# Reading a nanobody's interface with a DUF1858 protein

The target was a DUF1858 domain-containing protein from the Terrabacteria group.

Target sequence: MAISSKSKLREVLEDERAVAIIDEYIPGFVSNPELGPVAGMKMRVLLKFPQVGLPKEQIDEIIARLDALDAE

Starting nanobody, numbered sequentially along the chain: EVQLVESGGGLVQPGGSLTLSCAASGSISGIKFMAWYRQAPGKKRELVAGIDSGRKTYYMDSVKGRFTISRDNAKNSVYLQMNSLRAEDTAVYYCAATRDLSKLFKDYYWGQGTLVTVSS

The two are predicted to dock like this:
């Protein structure tokens, strides 16, 4: 399955490469048991939630890295 | 303690519109994020739309362009304008609020829910 920042969170969570990227910036995010209700949201939307609390530059980095996973 | 009271649910035909309201009361100082969730029969609860204290909005893809979340800070209320309703929008809709953004969707206060049925 191709993964990008446009993928839903539930799809991102099934890809070990994507999980590793997110875990670098937001330790504990992917193991948060409360993600169920947001599993259907695009990852690029979730990264911008105020609960994530990352600076824009880091959000853009995550997006770019996710979008590069299957572009090679 | 925060109490959330939803209203505006009901029966509507496909293509119709409803406005859901959620009023927050109690210890409401510092509410940073409010959201609407829904739970359809046999499905898990899902976030539909959210709004932060700066009024930035967040939507799930299937409702984007059809639903609009808005906030009235003077009344500590949030609204969900639901247009172009479809059968798959049938669910109990729950209002949720949090004061603590560091908890990544934990420690929400929840309302009792209001039923929306979209049926011809």
């Amino acid at each position: 399955m191709a993964i990008s920042s446009k993928s839903k969170l539930r799809e991102v969570l099934e890809d070990e490469r994507a999980v590793a990227i997110i875990d670098e910036y937001i330790p504990g995010f992917v193991s948060n048991p409360e993600l169920g209700p947001v599993a259907g949201m695009k990852m690029r939307v979730l990264l911008k939630f105020p609960q994530v609390g990352l600076p824009k530059e880091q959000i853009d980095e995550i997006i770019a890295r996710l979008d590069a996973l299957d572009a090679e | 303690e925060v109490q959330l009271v939803e209203s505006g649910g009901g029966l509507v035909q496909p293509g119709g519109s409803l406005t859901l309201s959620c009023a927050a009361s109690g210890s409401i100082s510092g509410i940073k994020f409010m959201a609407w969730y829904r739970q359809a029969p046999g499905k898990k609860r899902e976030l539909v739309a959210g709004i932060d204290s700066g009024r930035k909005t967040y939507y799930m893809d299937s409702v984007k362009g059809r639903f609009t979340i808005s906030r009235d800070n003077a009344k500590n209320s949030v609204y969900l304008q639901m247009n172009s309703l479809r059968a798959e929008d049938t669910a109990v809709y729950y209002c949720a609020a949090t004061r603590d953004l560091s908890k990544l969707f934990k420690d929400y206060y929840w309302g009792q829910g209001t039923l929306v049925t979209v049926s011809s």

Nothing here was measured in an experiment: all structures and binding effects are computational predictions.

## CDR2 and the far end of CDR3

The first mutant put phenylalanine in place of Tyr58, in the nanobody's CDR2, and was predicted to be neutral. Both rings rested against the target's Lys48, Phe49 and Pro50, which suggests that the ring mattered more than the hydroxyl in this setting. The parent, meaning the best design so far, kept its tyrosine.

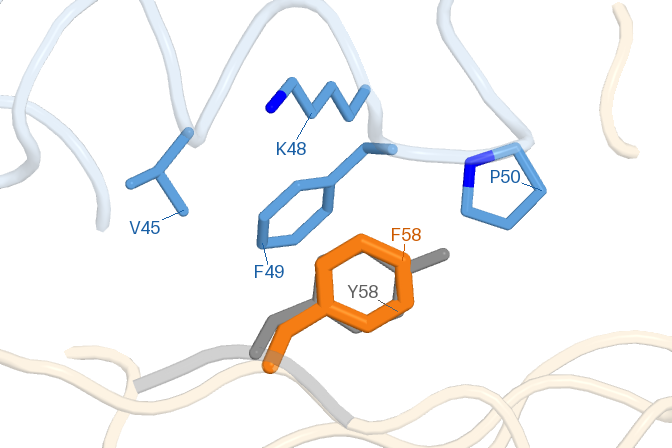
Phenylalanine (orange) in place of Tyr58 (gray), with target residues Val45, Lys48, Phe49 and Pro50 in blue. Here and below, any dashes link polar atoms that lie close in one sampled model; the description keeps to bonds found in a majority of the models.

Aspartate in place of Tyr108, in CDR3, outperformed the parent in silico and was carried forward. The tyrosine had made a hydrogen bond to the target's Gln51, whereas the aspartate had no lasting contact with the target. Meanwhile, the nanobody's Leu104 gained a contact with target Val52. Giving up the ring and its hydrogen bond may have let the loop settle better elsewhere.

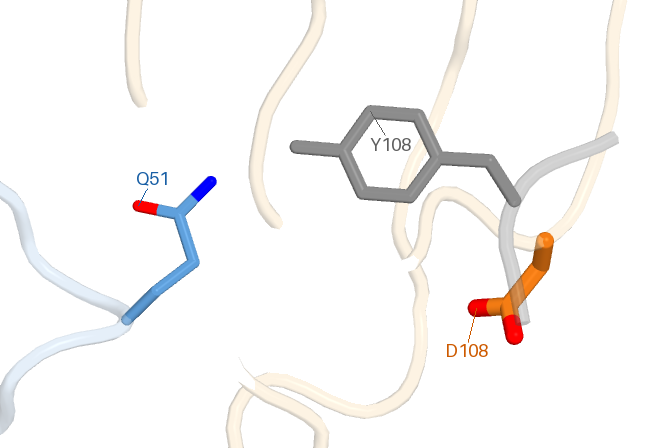
Aspartate in place of Tyr108, with the target's Gln51.

Back in CDR2, isoleucine in place of Tyr58 was predicted to be harmful. This mutant could not be placed reliably on the target, so its contacts could not be compared. Since phenylalanine had been tolerated, a flat ring plausibly suits the target's Lys48, Phe49 and Pro50 better than a short, branched side chain.

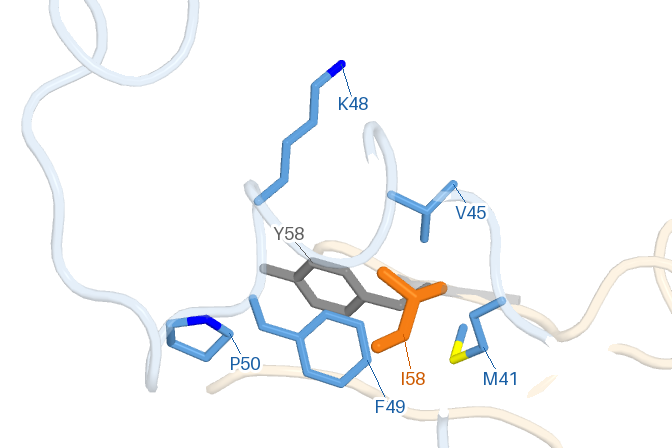
Isoleucine in place of Tyr58, with the target's Met41, Val45, Lys48, Phe49 and Pro50.

Methionine in place of Asp107, in CDR3, outperformed the parent by a wide margin in silico and became the new parent. Neither side chain held a persistent contact with the target, but the surrounding interface shifted. The nanobody's Tyr58 reached target Val45, its Phe105 reached target Phe29, and its Lys103 formed a backbone hydrogen bond to target Gln51. Its Phe33 and Phe105 both stopped pressing against Gln51. The benefit therefore appeared indirect: removing a negative charge beside the new Asp108 may have favored a better-fitting loop shape.

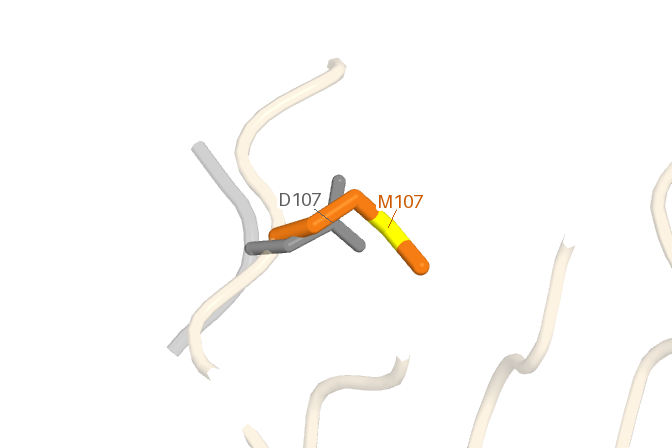
Methionine in place of Asp107, with no target residue near enough to be drawn.

## The middle of CDR3

Tyrosine in place of Leu101 underperformed in silico. Like leucine, it lay against the target's Pro50 and Gln51, but the nanobody's Lys103 lost its backbone hydrogen bond to Gln51, and its Phe33 and Phe105 leaned on that residue again. In CDR2, Tyr58 lost both its contact with target Val45 and a hydrogen bond that the parent made to the backbone of target Lys48. The larger ring seemed to undo much of the preceding rearrangement.

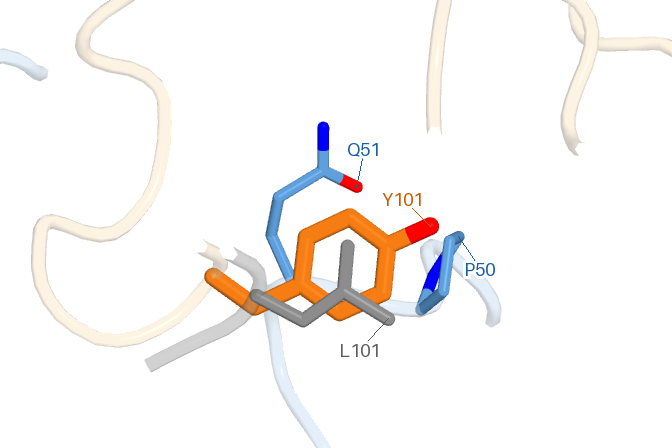
Tyrosine in place of Leu101, beside the target's Pro50 and Gln51.

Glutamine in place of Leu104 was predicted to be harmful. Leucine had nestled against the target's Phe29, Gln51 and Val52 while making a backbone hydrogen bond to Asn32. Glutamine offered only a hydrogen bond to Asn32, and the nanobody's Tyr58 and Lys103 lost the same contacts as in the previous mutant. A polar amide was probably a poor partner for the greasy side chains of Phe29 and Val52.

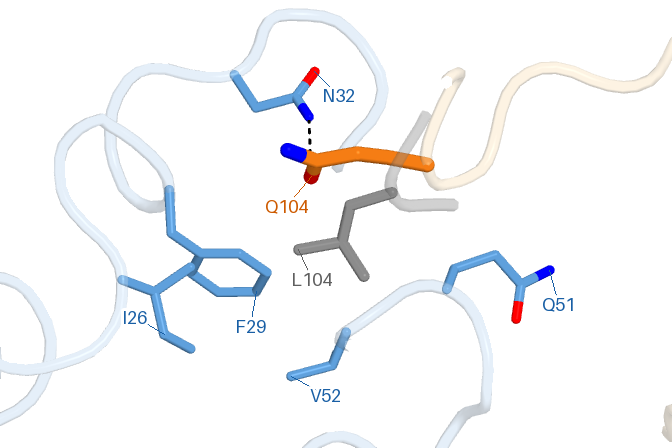
Glutamine in place of Leu104, with the target's Ile26, Phe29, Asn32, Gln51 and Val52.

With threonine in place of Lys103, the nanobody underperformed its parent in silico. The backbone hydrogen bond to target Gln51 survived, but a salt bridge between the nanobody's Lys106 and the target's Glu34 disappeared. Threonine branches close to the backbone and may have bent the loop enough to separate those charges.

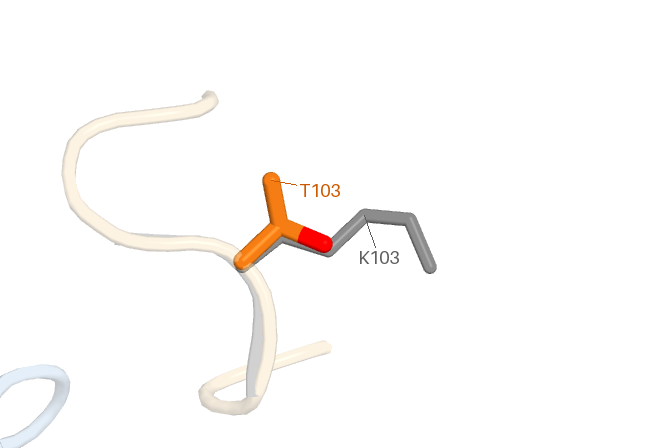
Threonine in place of Lys103, with no target residue close enough to show.

Phenylalanine in place of Leu104 was a harmful mutation in the predictions. The ring still met the target's Phe29 and Gln51 and also lay against Ile26 and Asn32, but it gave up Val52 and the backbone hydrogen bond to Asn32. The nanobody's Tyr58 and Lys103 lost their hydrogen bonds too. Extra hydrophobic bulk apparently came at the expense of the wider fit.

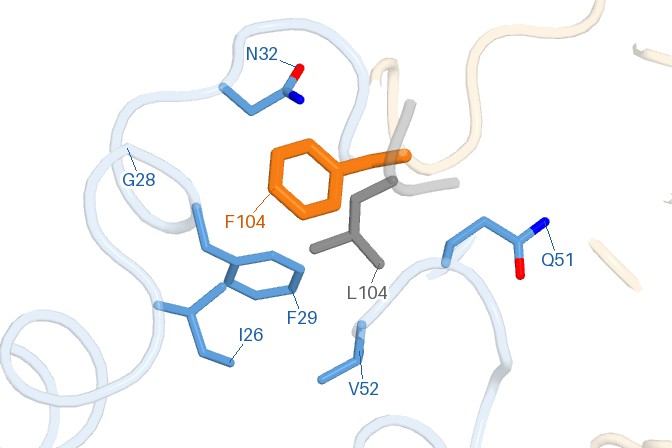
Phenylalanine in place of Leu104, among the target's Ile26, Gly28, Phe29, Asn32, Gln51 and Val52.

Isoleucine in place of Leu101 underperformed in silico. Contact with the target's Pro50 and Gln51 remained, yet the nanobody's Lys103 and Lys106 both lost backbone hydrogen bonds to Gln51. Leucine and isoleucine differ only in where they branch, so side-chain shape here probably helps align the loop's backbone with the target.

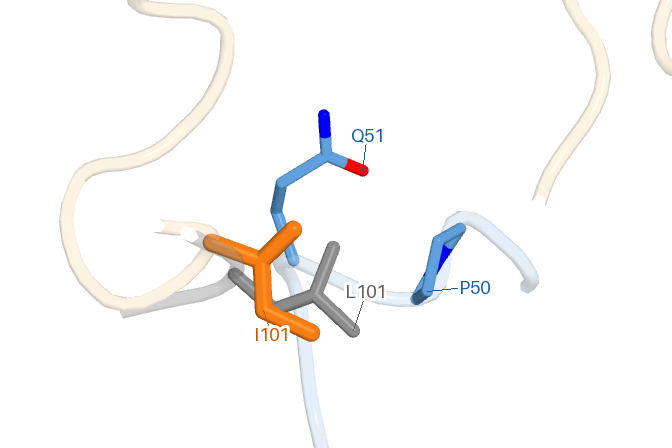
Isoleucine in place of Leu101, beside the target's Pro50 and Gln51.

Proline in place of Leu104 was predicted to harm binding. It retained the backbone hydrogen bond to target Asn32 and the contact with Gln51, but no longer reached Phe29 or Val52. The nanobody's Phe105 picked up Val52, while its Tyr58 let go of target Lys48 and its Lys106 lost the salt bridge to target Glu34. The compact, rigid ring likely lacked leucine's reach and constrained the loop.

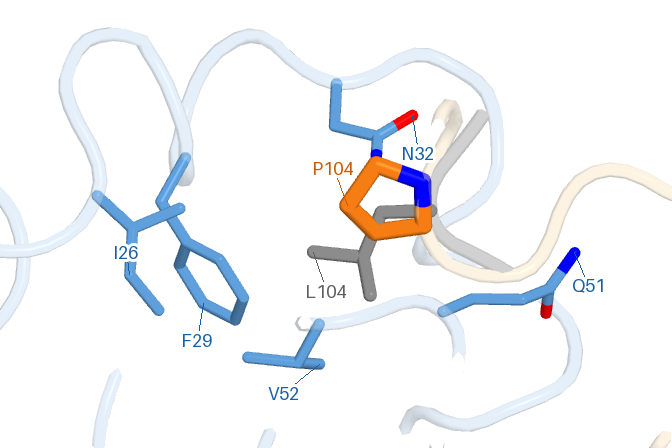
Proline in place of Leu104, with the target's Ile26, Phe29, Asn32, Gln51 and Val52.

Valine in place of Phe105 underperformed severely in silico. Phenylalanine had sat in a hydrophobic cluster formed by the target's Phe29, Leu35, Val38, Leu46 and Phe49, with a backbone hydrogen bond to Gln51. Valine touched only Glu34, Pro37 and Val38, and the backbone hydrogen bonds from nanobody positions 103, 104 and 105 were lost. Although hydrophobic, valine was probably too small to fill the site and anchor the loop.

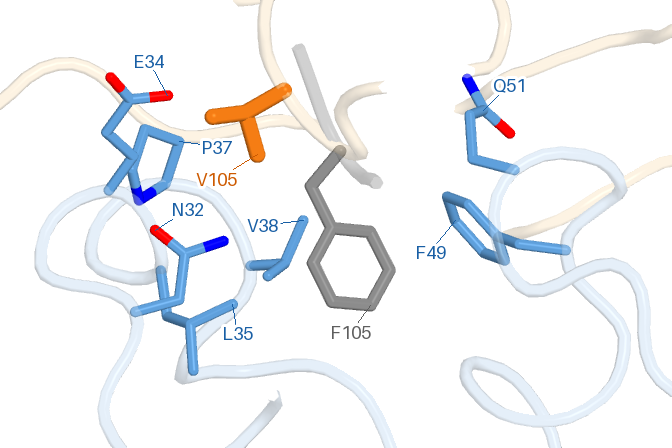
Valine in place of Phe105, with target residues including Glu34, Leu35, Pro37, Val38 and Phe49.

## The margins of the interface

Leucine in place of Tyr59, in CDR2, was predicted to be harmful. Tyrosine had only grazed the target's Met41 and Val45, and leucine grazed Met41 alone. Such faint contacts do little to explain the result.

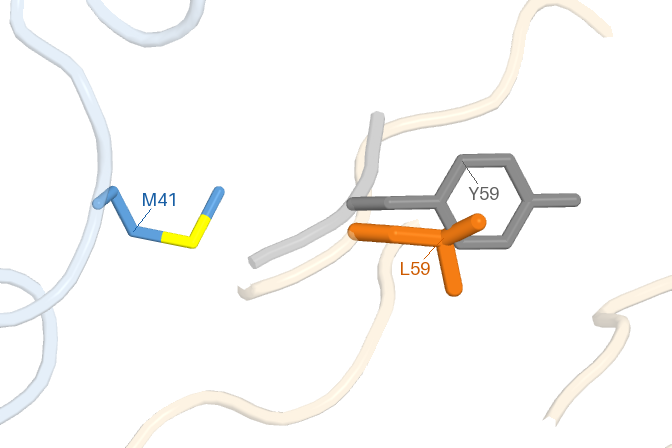
Leucine in place of Tyr59, near the target's Met41.

Alanine in place of Met34, in CDR1, was predicted to be helpful, and this mutant became the parent. Neither residue engaged the target consistently, so the contacts offer no explanation. This position usually points into a nanobody's core, and a smaller side chain might have adjusted how the loops sat.

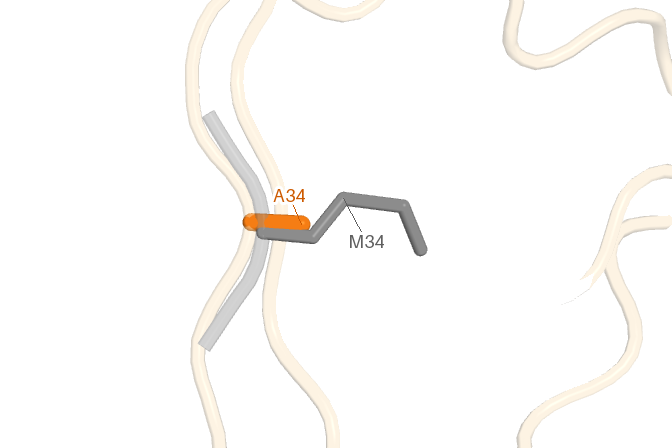
Alanine in place of Met34, with no target residue within drawing range.

Asparagine in place of Asp100, in CDR3, underperformed the new parent in silico. Both residues merely brushed the target's Gln51, but the nanobody's Lys103 lost its backbone hydrogen bond to that residue. Asparagine is nearly the same size as aspartate and uncharged, which hints that the carboxylate helped hold the loop in shape.

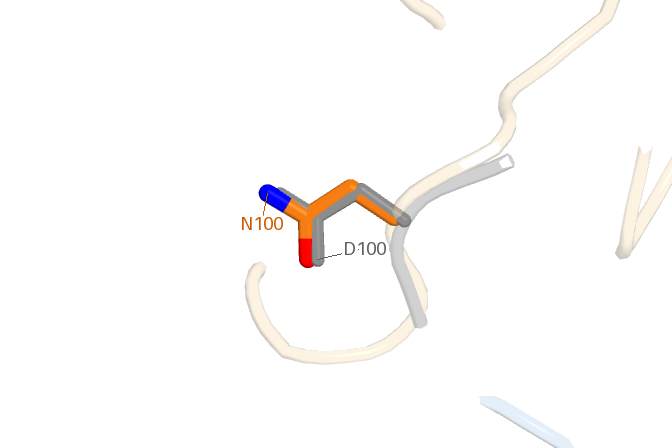
Asparagine in place of Asp100, with no target residue near enough to appear.

Threonine in place of Asp100 was predicted to be very harmful. Even the light touch on target Gln51 vanished, along with the backbone hydrogen bonds from the nanobody's Lys103 to Gln51 and from its Leu104 to target Asn32. Its Tyr58 also slipped away from target Val45. Changing shape as well as charge may have disturbed the loop more than removing the charge alone.

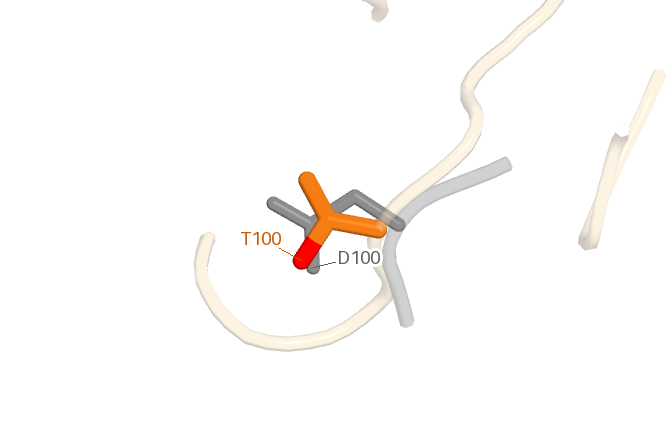
Threonine in place of Asp100, with no target residue close enough to be included.

## Where CDR2 and CDR3 meet the target

Aspartate in place of Tyr58 greatly underperformed the parent in silico. Tyrosine had covered the target's Val45, Lys48, Phe49 and Pro50 and made a hydrogen bond to the Lys48 backbone. Aspartate kept only Val45 and Phe49, and the nanobody's Lys106 lost its salt bridge to target Glu34. No salt bridge to Lys48 formed in return. Together with the phenylalanine and isoleucine mutants, this pointed to a patch that prefers a broad aromatic face.

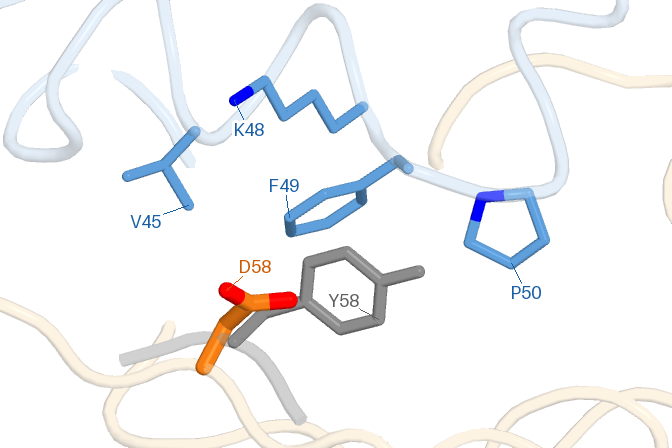
Aspartate in place of Tyr58, with the target's Val45, Lys48, Phe49 and Pro50.

Phenylalanine in place of Leu104, now in the parent carrying Ala34, was again predicted to be harmful. The ring touched the target's Ile26, Phe29 and Asn32 but lost leucine's contacts with Gln51 and Val52. Backbone hydrogen bonds from nanobody positions 103, 104 and 105 went as well. The same outcome in two parents strengthened the inference that the ring was too bulky here.

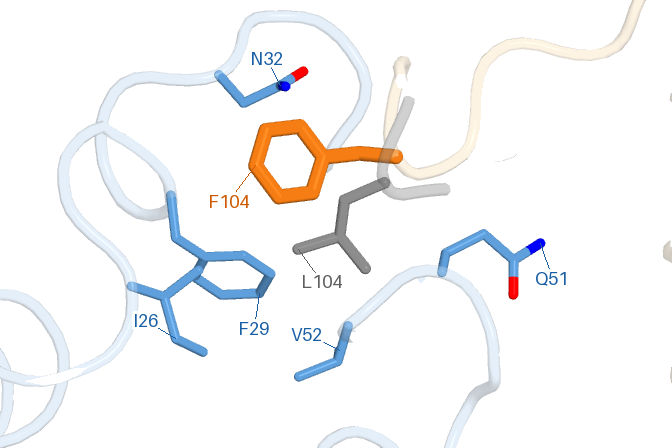
Phenylalanine in place of Leu104, with the target's Ile26, Phe29, Asn32, Gln51 and Val52.

Isoleucine in place of Asp52, in CDR2, underperformed by a large margin in silico. Either side chain rested against the target's Pro50, and the only difference in contacts was that the nanobody's Phe33 returned to target Gln51. That hardly explains so large a drop, though aspartate may have supported CDR2 through polar interactions that isoleucine cannot make.

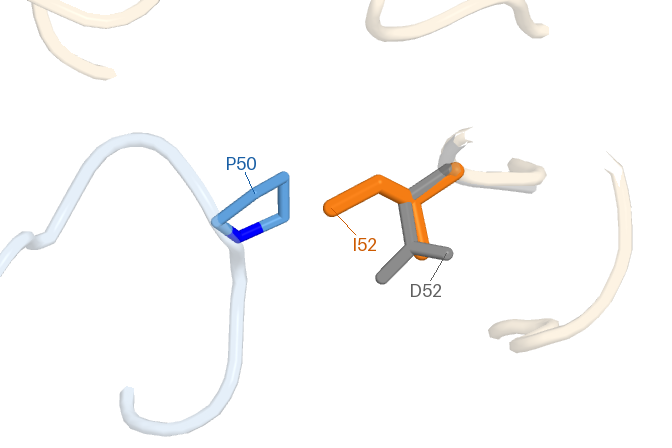
Isoleucine in place of Asp52, beside the target's Pro50.

## The whole interface

The best design combined alanine in place of Met34, methionine in place of Asp107 and aspartate in place of Tyr108. It far outperformed the starting nanobody in silico, and its interface was predicted with confidence.

Final sequence: EVQLVESGGGLVQPGGSLTLSCAASGSISGIKFAAWYRQAPGKKRELVAGIDSGRKTYYMDSVKGRFTISRDNAKNSVYLQMNSLRAEDTAVYYCAATRDLSKLFKMDYWGQGTLVTVSS

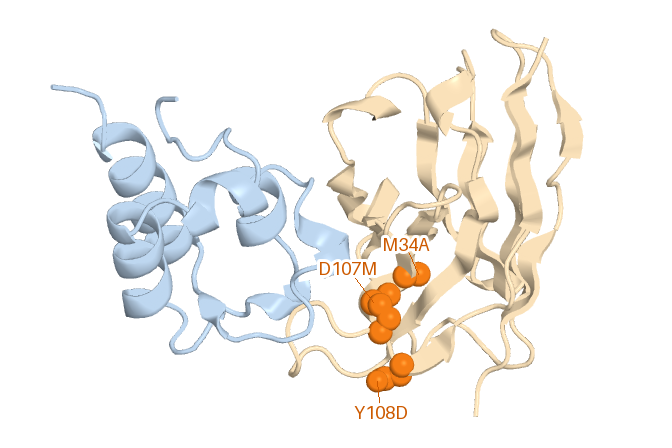
The final complex, with the target in pale blue, the nanobody in pale orange and the side chains that differ from the start as orange spheres.

Against this target, the predictions favored a large aromatic residue at nanobody position 105 for the hydrophobic site between target Phe29, Leu35, Val38, Leu46 and Phe49. They favored another ring at position 58 for target Val45, Lys48, Phe49 and Pro50. Leucine fitted best among the residues tried at 101, against target Pro50 and Gln51, and at 104, against target Phe29, Gln51 and Val52.

Around that core, the favored design made backbone hydrogen bonds from CDR3 to target Gln51 and Asn32, with salt bridges from its Lys106 to target Glu34 and from its Asp61 to target Lys42. Its Phe33 lay against target Phe49 and Pro50, and its framework residues Tyr37 and Leu47 met the surface around target Pro37. None of these five nanobody residues was varied.

The predictions argued against shrinking Phe105, removing the ring at 58, or changing the size, branching or polarity of the two CDR3 leucines. They also favored keeping Asp52, Tyr59, Asp100 and Lys103, despite their limited side-chain contact with the target. Every predicted gain came from a new residue with no persistent target contact of its own, so the favored approach was to preserve the side chains at the heart of the interface and vary the positions that may set their placement.